# Substitutions in a minibinder against thymidylate synthase

The target is thymidylate synthase from Chloroflexota.

Target sequence: MHLHLNQPAVISEIVDGEAIVVNLESGAYYSMRASAGVIWAALLHGKDAQAIATLLGEVYAVPVEAVAHEVDIFIEQLLAEQLVVPAANPPEAMPPLSIDLPPDETFTPPLLEKYTDMADLLLLDPIHEVDAETGWPQPAPKRH

Starting binder: NPLSGAAYAAYLAQAEKLRRQFLAIMAQARPKLTKEEYDGFMRAFEKANPEEAQDVVLRLLKQVIRKMREAQQ

A model of the two together, with the target as the first chain:
Amino acid sequence: MHLHLNQPAVISEIVDGEAIVVNLESGAYYSMRASAGVIWAALLHGKDAQAIATLLGEVYAVPVEAVAHEVDIFIEQLLAEQLVVPAANPPEAMPPLSIDLPPDETFTPPLLEKYTDMADLLLLDPIHEVDAETGWPQPAPKRH
Amino acid sequence: NPLSGAAYAAYLAQAEKLRRQFLAIMAQARPKLTKEEYDGFMRAFEKANPEEAQDVVLRLLKQVIRKMREAQQ
Repeated sequence: MHLHLNQPAVISEIVDGEAIVVNLESGAYYSMRASAGVIWAALLHGKDAQAIATLLGEVYAVPVEAVAHEVDIFIEQLLAEQLVVPAANPPEAMPPLSIDLPPDETFTPPLLEKYTDMADLLLLDPIHEVDAETGWPQPAPKRH
Repeated sequence: NPLSGAAYAAYLAQAEKLRRQFLAIMAQARPKLTKEEYDGFMRAFEKANPEEAQDVVLRLLKQVIRKMREAQQ
């Protein structure tokens, strides 16, 4: 099973080794650090659950059997949050996979850190809900 | 122009939606930001094309998360 970023609803960036993700349809945003960040980067690179578990085993120097179930659980969480969707083919453009972890980091189960404190603000559509405010007399000038 | 009429209209709609979301996030994050951080995010967003603007929003949210973690300790 190949997984793709749920575009255009979900935007993602890795900032200083931390994956920051926003679901613009739910208004939730997320942080993925440590093992969660590794899984996220590998998914976007086109790795499936088996390849991710192999990668974690190598990166953390642990048996694949010790991490495979945690990978499956985390992927199910990503699907449930609609951060990724199933696809028939791997992602088309895959930059080289880069793992940015502190030296000798011990494996911990991946954590999907979810924040909803701005959900109401992110879900608002001012044009849709406040038509009187969008009654601006003329369209914005084009700048090209 | 690089885009067709329909594609260009969709591009403008997405850019405006992202601008509104950025400003909403900035308004809520304001008490958590220093003046320097706030002004820096505003300048970065105003200079950004839509792809760069997504990066600015994500960096802003990372800063908000950092401040919330610090407040909970």

The structures here, and every verdict on whether a substitution strengthens, weakens or maintains binding, come from computation rather than measurement.

## 1. L58E+L61I

Both positions lie on binder helix 3, where Leu58 rests against the target's Ile11, Ser12, Glu13, Ile20 and Val22, and Leu61 against its Tyr29. The pair is expected to hurt binding badly. The binder shifts, Glu58 keeps only target Ile11, and Ile61 moves to target Val22 and Leu122. A carboxylate on this largely hydrophobic strand surface is the likely problem, though the substitutions are not separated. The start remains the working design.

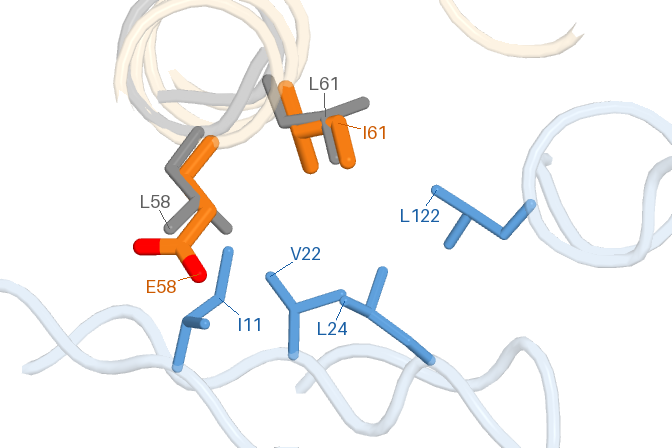
L58E+L61I near target Ile11, Val22, Leu24 and Leu122, with old side chains gray, new ones orange and target residues blue. Dashes in these pictures mark polar contacts in a single prediction; only those that persist from model to model count as bonds in the text.

## 2. A24R+D55V

Ala24 on binder helix 1 touches target Leu121, while Asp55 on helix 3 sits close to target Glu13. This mutant is expected to help, and becomes the working design. Val55 now lies against that glutamate, whereas Arg24 only grazes the leucine. Relief of repulsion between two acids is a plausible explanation, although the arginine may contribute.

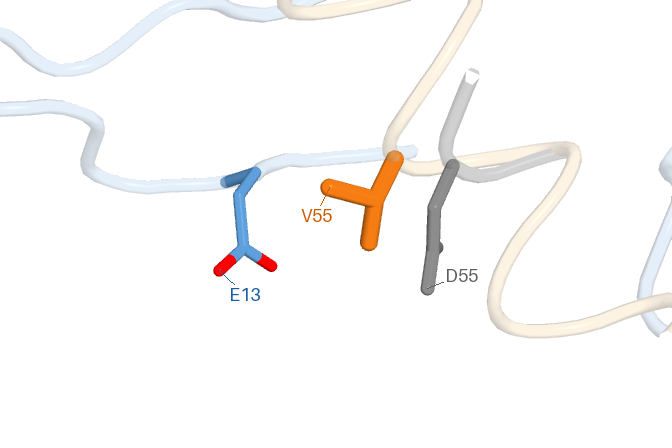
D55V beside target Glu13.

## 3. Y8F+I65L

The binder's Tyr8 brushes target Pro137, and its Ile65 contacts target Tyr29 and Tyr115. Predicted binding is essentially unchanged, and neither substitution is kept. Phe8 has no stable partner and Leu65 retains only target Tyr115. Helix 1 picks up contacts with target Val22, Leu24 and Gly27, which may offset the losses.

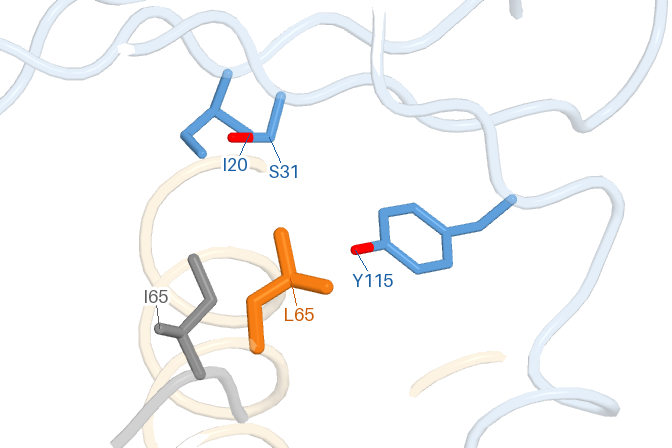
I65L with target Ile20, Ser31 and Tyr115.

## 4. L61F+I65Y

In the working design, Leu61 meets target Tyr29 and Leu122, one helical turn from where Ile65 meets target Tyr29 and Tyr115. The change is expected to hurt severely and is dropped. Both rings reach additional residues, and Tyr65 hydrogen-bonds to the target backbone at Asp117 and Met118. However, binder Arg69 loses its salt bridge to target Glu18. The added bulk probably pushes the helix out of its preferred seat.

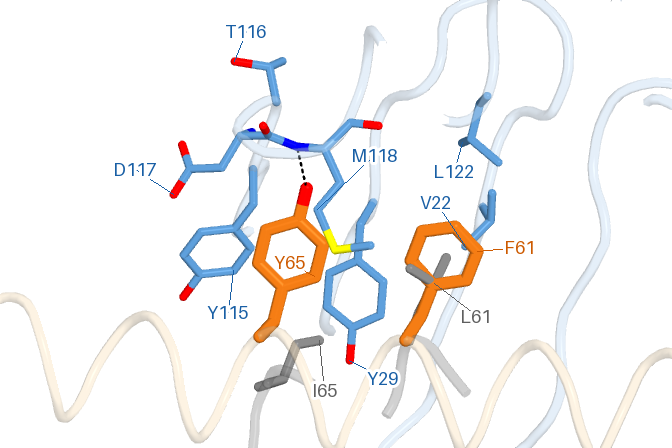
L61F+I65Y among target Val22, Tyr29, Tyr115, Asp117, Met118 and Leu122.

## 5. Q54M+V55K

The binder's Gln54 lies against target Ile11 and its Val55 against target Glu13. The expected effect is neutral, so the working design stands. Met54 and Lys55 keep the same partners, and the lysine forms no salt bridge. Position 55 may need simply to avoid a negative charge.

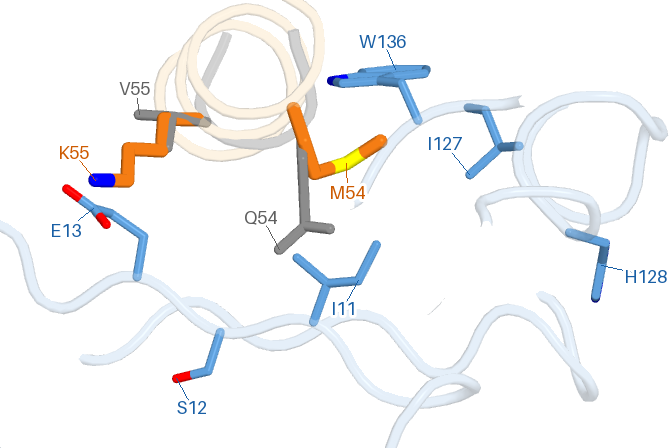
Q54M+V55K with target Ile11, Ser12, Glu13 and Trp136.

## 6. A48W+R69D

Ala48, in a binder loop, makes no lasting target contact. Arg69 on helix 3 forms salt bridges to the target's Glu18 and Glu113, hydrogen-bonds to its Ser31 and leans on its Arg33 despite their like charges. These substitutions are expected to hurt and are discarded. Trp48 finds no partner, and Asp69 only skims target Arg33 and Tyr115. Losing the arginine's polar network is the likely cost.

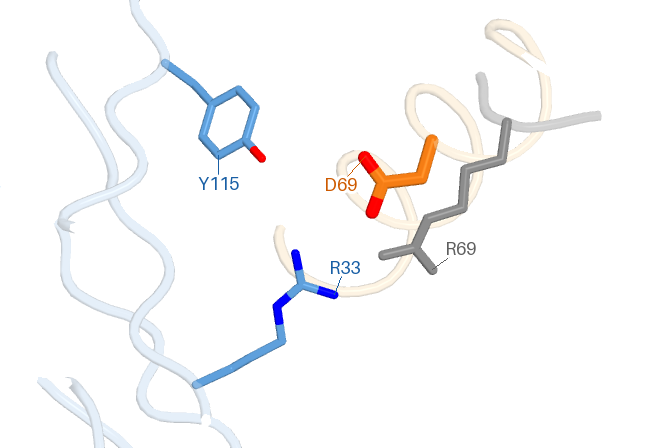
R69D near target Arg33 and Tyr115.

## 7. N49S+R69N

Binder Asn49 is another loop residue without a steady partner, changed here along with Arg69, which bridges target Glu18 and Glu113. This pair is also expected to hurt, and is not kept. Ser49 stays unengaged, while Asn69 makes only glancing contact with target Tyr115. Since a neutral replacement fares poorly too, the arginine's charge and reach seem valuable in themselves.

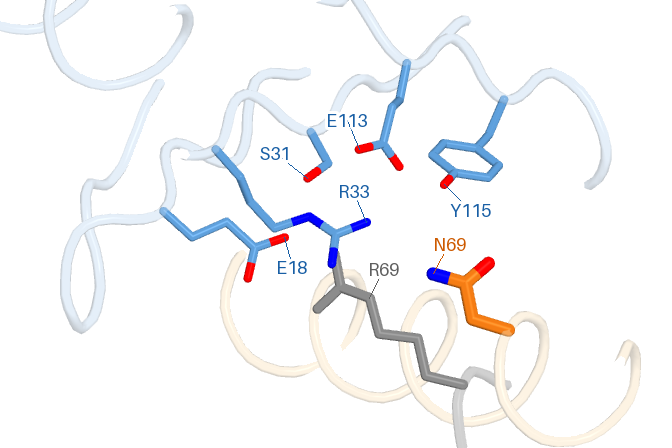
R69N with target Glu18, Ser31, Arg33, Glu113 and Tyr115.

## 8. E16D+I65L

Glu16 on binder helix 1 has no consistent target contact; Ile65 sits against target Tyr29 and Tyr115. Binding is expected to stay about level, and the working design is retained. As in mutant 3, Leu65 gives up target Tyr29 while helix 1 gains contacts around target Leu24. The repeat suggests that the shared leucine drives this rearrangement.

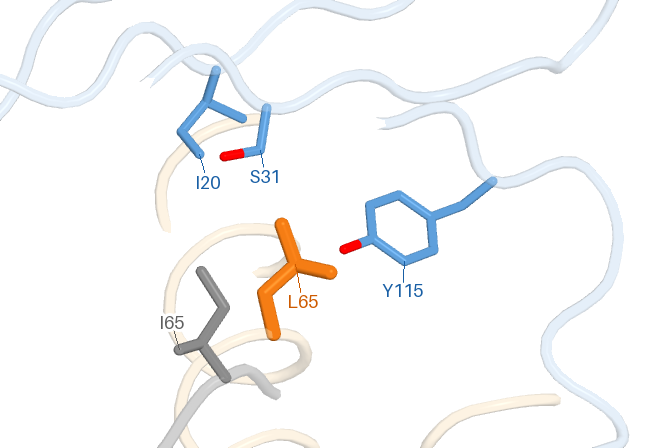
I65L beside target Ile20, Ser31 and Tyr115.

## 9. Y8E+R69D

Binder Tyr8 lightly touches target Pro137, and binder Arg69 ties together target Glu18, Ser31 and Glu113. The mutant is expected to hurt greatly and is set aside. Glu8 has no stable contact, and Asp69 now sits close to target Glu113. That repulsion, on top of the lost network, may explain the larger penalty than in mutant 6, although Glu8 could share the blame. A new salt bridge from binder Arg66 to target Glu18 apparently cannot compensate.

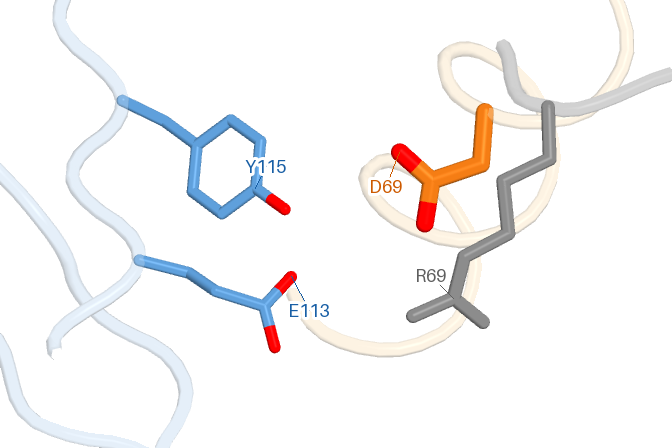
R69D near target Glu113 and Tyr115.

## 10. K17A+I25L

On binder helix 1, Lys17 just reaches target Asp125, and Ile25 loosely meets target Met118, Leu121 and Leu122. Replacing them is expected to hurt, so both stay. Ala17 contacts target Leu24 and Leu25 contacts target Tyr29, but binder Gln28 loses target Leu121 and binder Arg59 loses target Val15. With gains and losses mixed, the contacts offer no clear explanation.

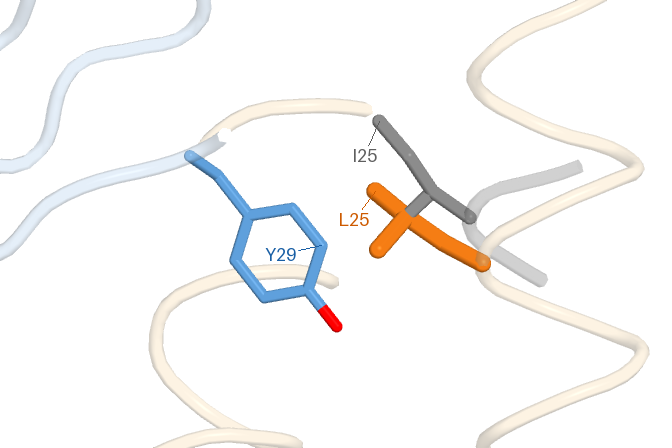
I25L against target Tyr29.

## 11. L18Q+Q21V

Also on binder helix 1, Leu18 has no settled partner, while Gln21 touches target Leu124. Together the substitutions are expected to help, and both enter the working design. Gln18 lies against the target loop at Trp136 and Pro137, and Val21 grazes target Leu24. As the binder resettles, its Phe22 meets target Ile11, its Lys32 forms a salt bridge with target Asp117, and its Gln54 hydrogen-bonds to target Glu13. The benefit may come from this broader repositioning.

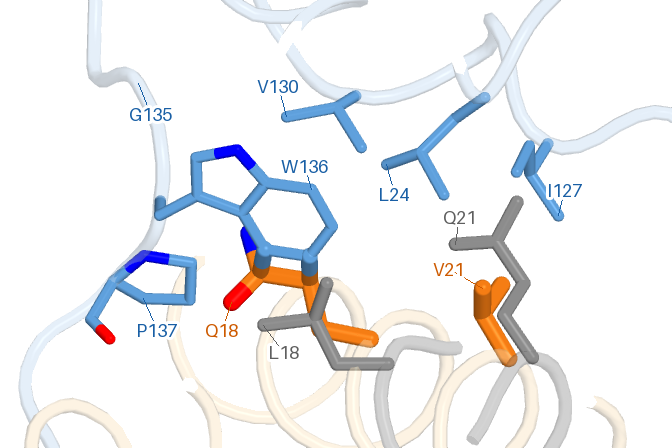
L18Q+Q21V with target Leu24, Ile127, Trp136 and Pro137.

## 12. L58Y+R59Q

Binder Leu58 still covers the target's Ile11, Ser12, Glu13, Ile20 and Val22, with binder Arg59 alongside on target Val15. This combination is expected to hurt heavily and is rejected. Tyr58 hydrogen-bonds to the backbone of target Ser12 but loses Val22, and Gln59 scarcely reaches target Val15. Binder Phe22 and Gln54 both come off target Ile11, suggesting that the ring crowds this patch.

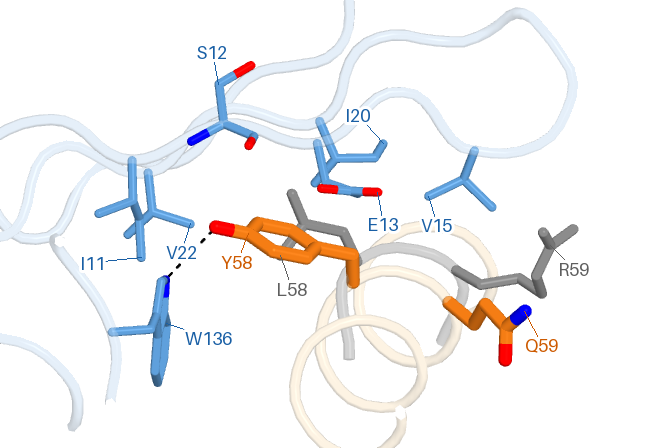
L58Y+R59Q over target Ile11, Ser12, Glu13, Val15, Ile20 and Val22.

## 13. E51N+I65L

Glu51 on binder helix 3 has no regular partner, and Ile65 now contacts target Tyr29, Ser31 and Tyr115. The pair is expected to hurt and is left behind. Asn51 remains free, Leu65 keeps the tyrosines but not the serine, and the contacts recently gained by binder Phe22, Lys32 and Gln54 disappear. Leucine was tolerated earlier, so either the current arrangement is more sensitive to side-chain shape or Asn51 carries a cost.

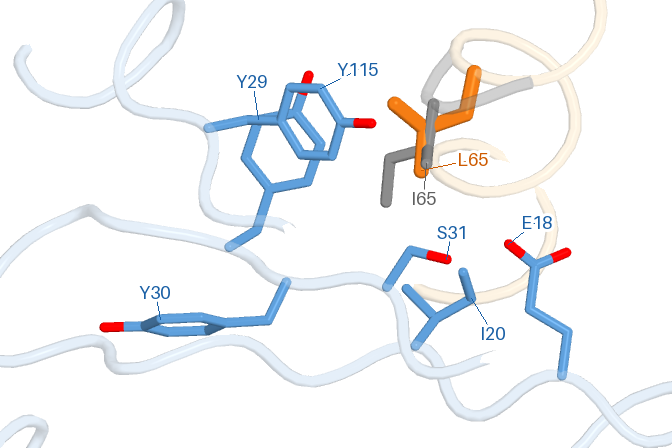
I65L among target Ile20, Tyr29, Ser31 and Tyr115.

## 14. E51W+I65T

The same binder positions change: the unengaged Glu51, and Ile65 on target Tyr29, Ser31 and Tyr115. This mutant is expected to hurt a great deal and is not adopted. Trp51 makes no steady contact, Thr65 retains the tyrosines, and the losses resemble those of mutant 13. Contacts alone do not explain the larger drop; perhaps a smaller, polar side chain suits this aromatic surface poorly.

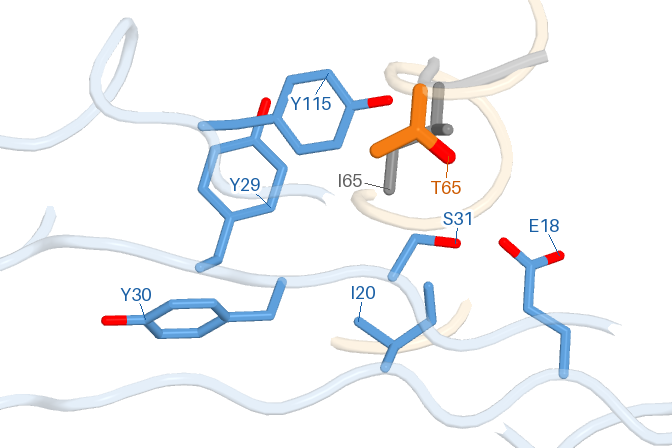
I65T among target Ile20, Tyr29, Ser31 and Tyr115.

## 15. Q18K+F22L

The binder's Gln18 rests on target Trp136 and Pro137, and its Phe22 on target Ile11. Little change in binding is expected, and the working design stays. Lys18 switches to target Ile127, while Leu22 is left at the edge of target Ile11. Neither original side chain appears indispensable.

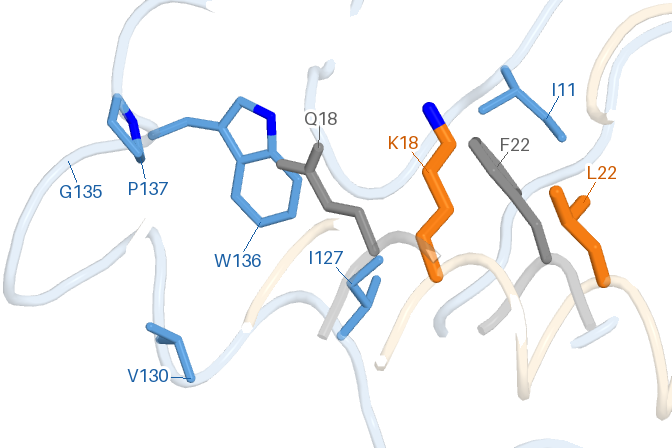
Q18K+F22L with target Ile11, Ile127, Trp136 and Pro137.

## 16. F22W+P50L

Binder Phe22 contacts target Ile11, and Pro50, early in binder helix 3, brushes target Pro137 and Pro139. The substitutions are expected neither to help nor to hurt, and are not carried forward. Trp22 keeps the same partner, while Leu50 has none. Position 22 seems to accept hydrophobic side chains of quite different sizes.

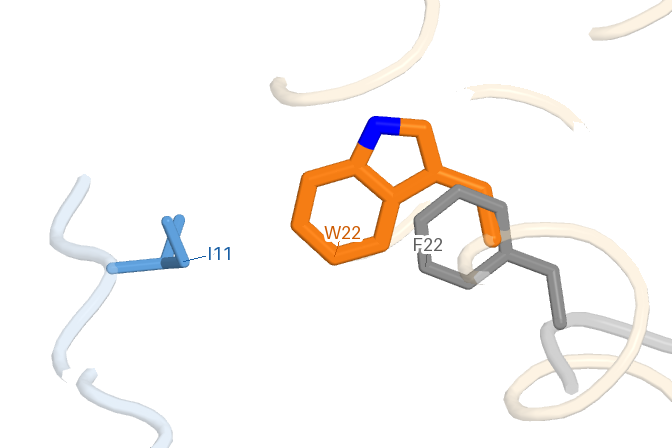
F22W beside target Ile11.

## 17. V21Q+L58A

Binder Val21, which grazes target Leu24, reverts to glutamine, and Leu58, spanning target Ile11, Ser12, Glu13, Ile20 and Val22, is shortened. The mutant is expected to help and becomes the working design. Gln21 settles against target Leu24, and Ala58 keeps only target Glu13 and Ile20. Meanwhile target Trp136 gains a hydrogen bond to the backbone of binder Ala15 and contacts with binder Arg19 and Pro50. The smaller side chain may allow a seating that engages this loop, though its effect cannot be separated from the reversion.

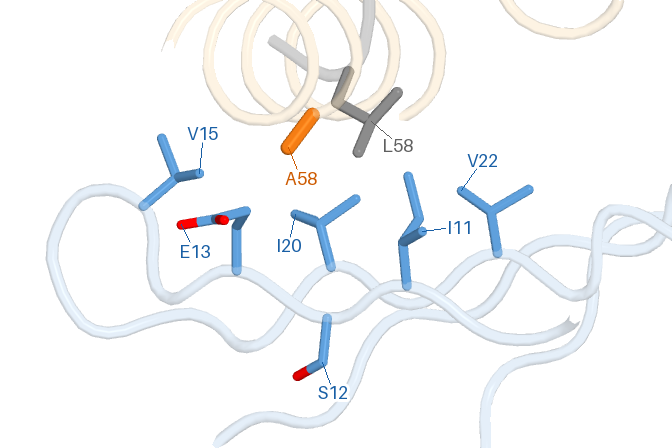
L58A over target Ile11, Ser12, Glu13, Val15, Ile20 and Val22.

## 18. Q28E+V55S

Binder Gln28 lies along the target helix at Met118, Leu121 and Leu122, and binder Val55 touches target Glu13. Predicted binding holds roughly steady, and neither substitution is taken up. Glu28 loses target Leu122, and Ser55 hardly reaches target Glu13. Tolerance of serine, like that of lysine, fits the idea that removing the acid is what matters at position 55.

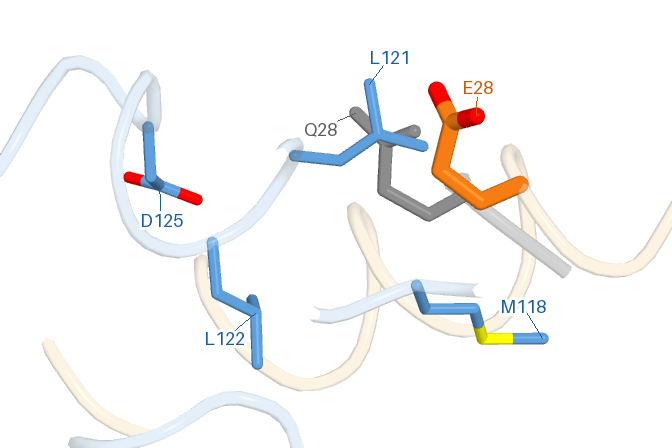
Q28E with target Met118, Leu121, Leu122 and Asp125.

## What this target wants from a binder

The best design is mutant 17, which differs from the start by L18Q+A24R+D55V+L58A. It is predicted to bind far better than the start, with a confidently modelled interface.

Final binder: NPLSGAAYAAYLAQAEKQRRQFLRIMAQARPKLTKEEYDGFMRAFEKANPEEAQVVVARLLKQVIRKMREAQQ

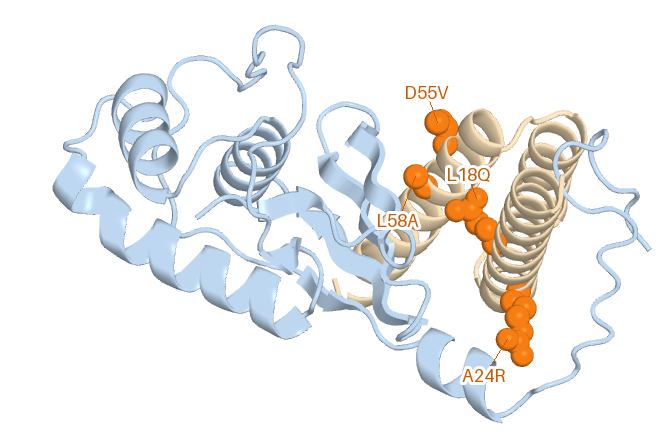
The final complex, with the target pale blue, the binder pale orange and side chains that differ from the start as orange spheres.

The predictions favor a binder whose helix 3 lies across the target's strands, with positive charges facing their acids. Binder Lys62 pairs with target Glu18, and binder Arg69 with target Glu18 and Glu113; every mutant lacking that arginine fares worse. At binder position 55, beside target Glu13, valine, lysine and serine all appear acceptable, while aspartate is best avoided.

Between these sites, the predictions favor aliphatic binder residues of modest size: alanine at 58 over target Ile20, leucine at 61 on target Tyr29, and isoleucine at 65 on target Tyr29 and Tyr115. Mutants with aromatic rings at these positions, glutamate at 58 or threonine at 65 are strongly disfavored, and leucine at 65 is only sometimes tolerated. All were tested in pairs, so the individual preferences remain inferences.

Helix 1 appears more permissive. In the favored arrangement, it places a hydrophobic residue 22 on target Ile11, Gln28 against the target helix and Lys32 by target Asp117, and joins binder Pro50 and Ala53 in holding target Trp136. Extra bulk that gains local contacts while disturbing this wider fit is predicted to cost binding.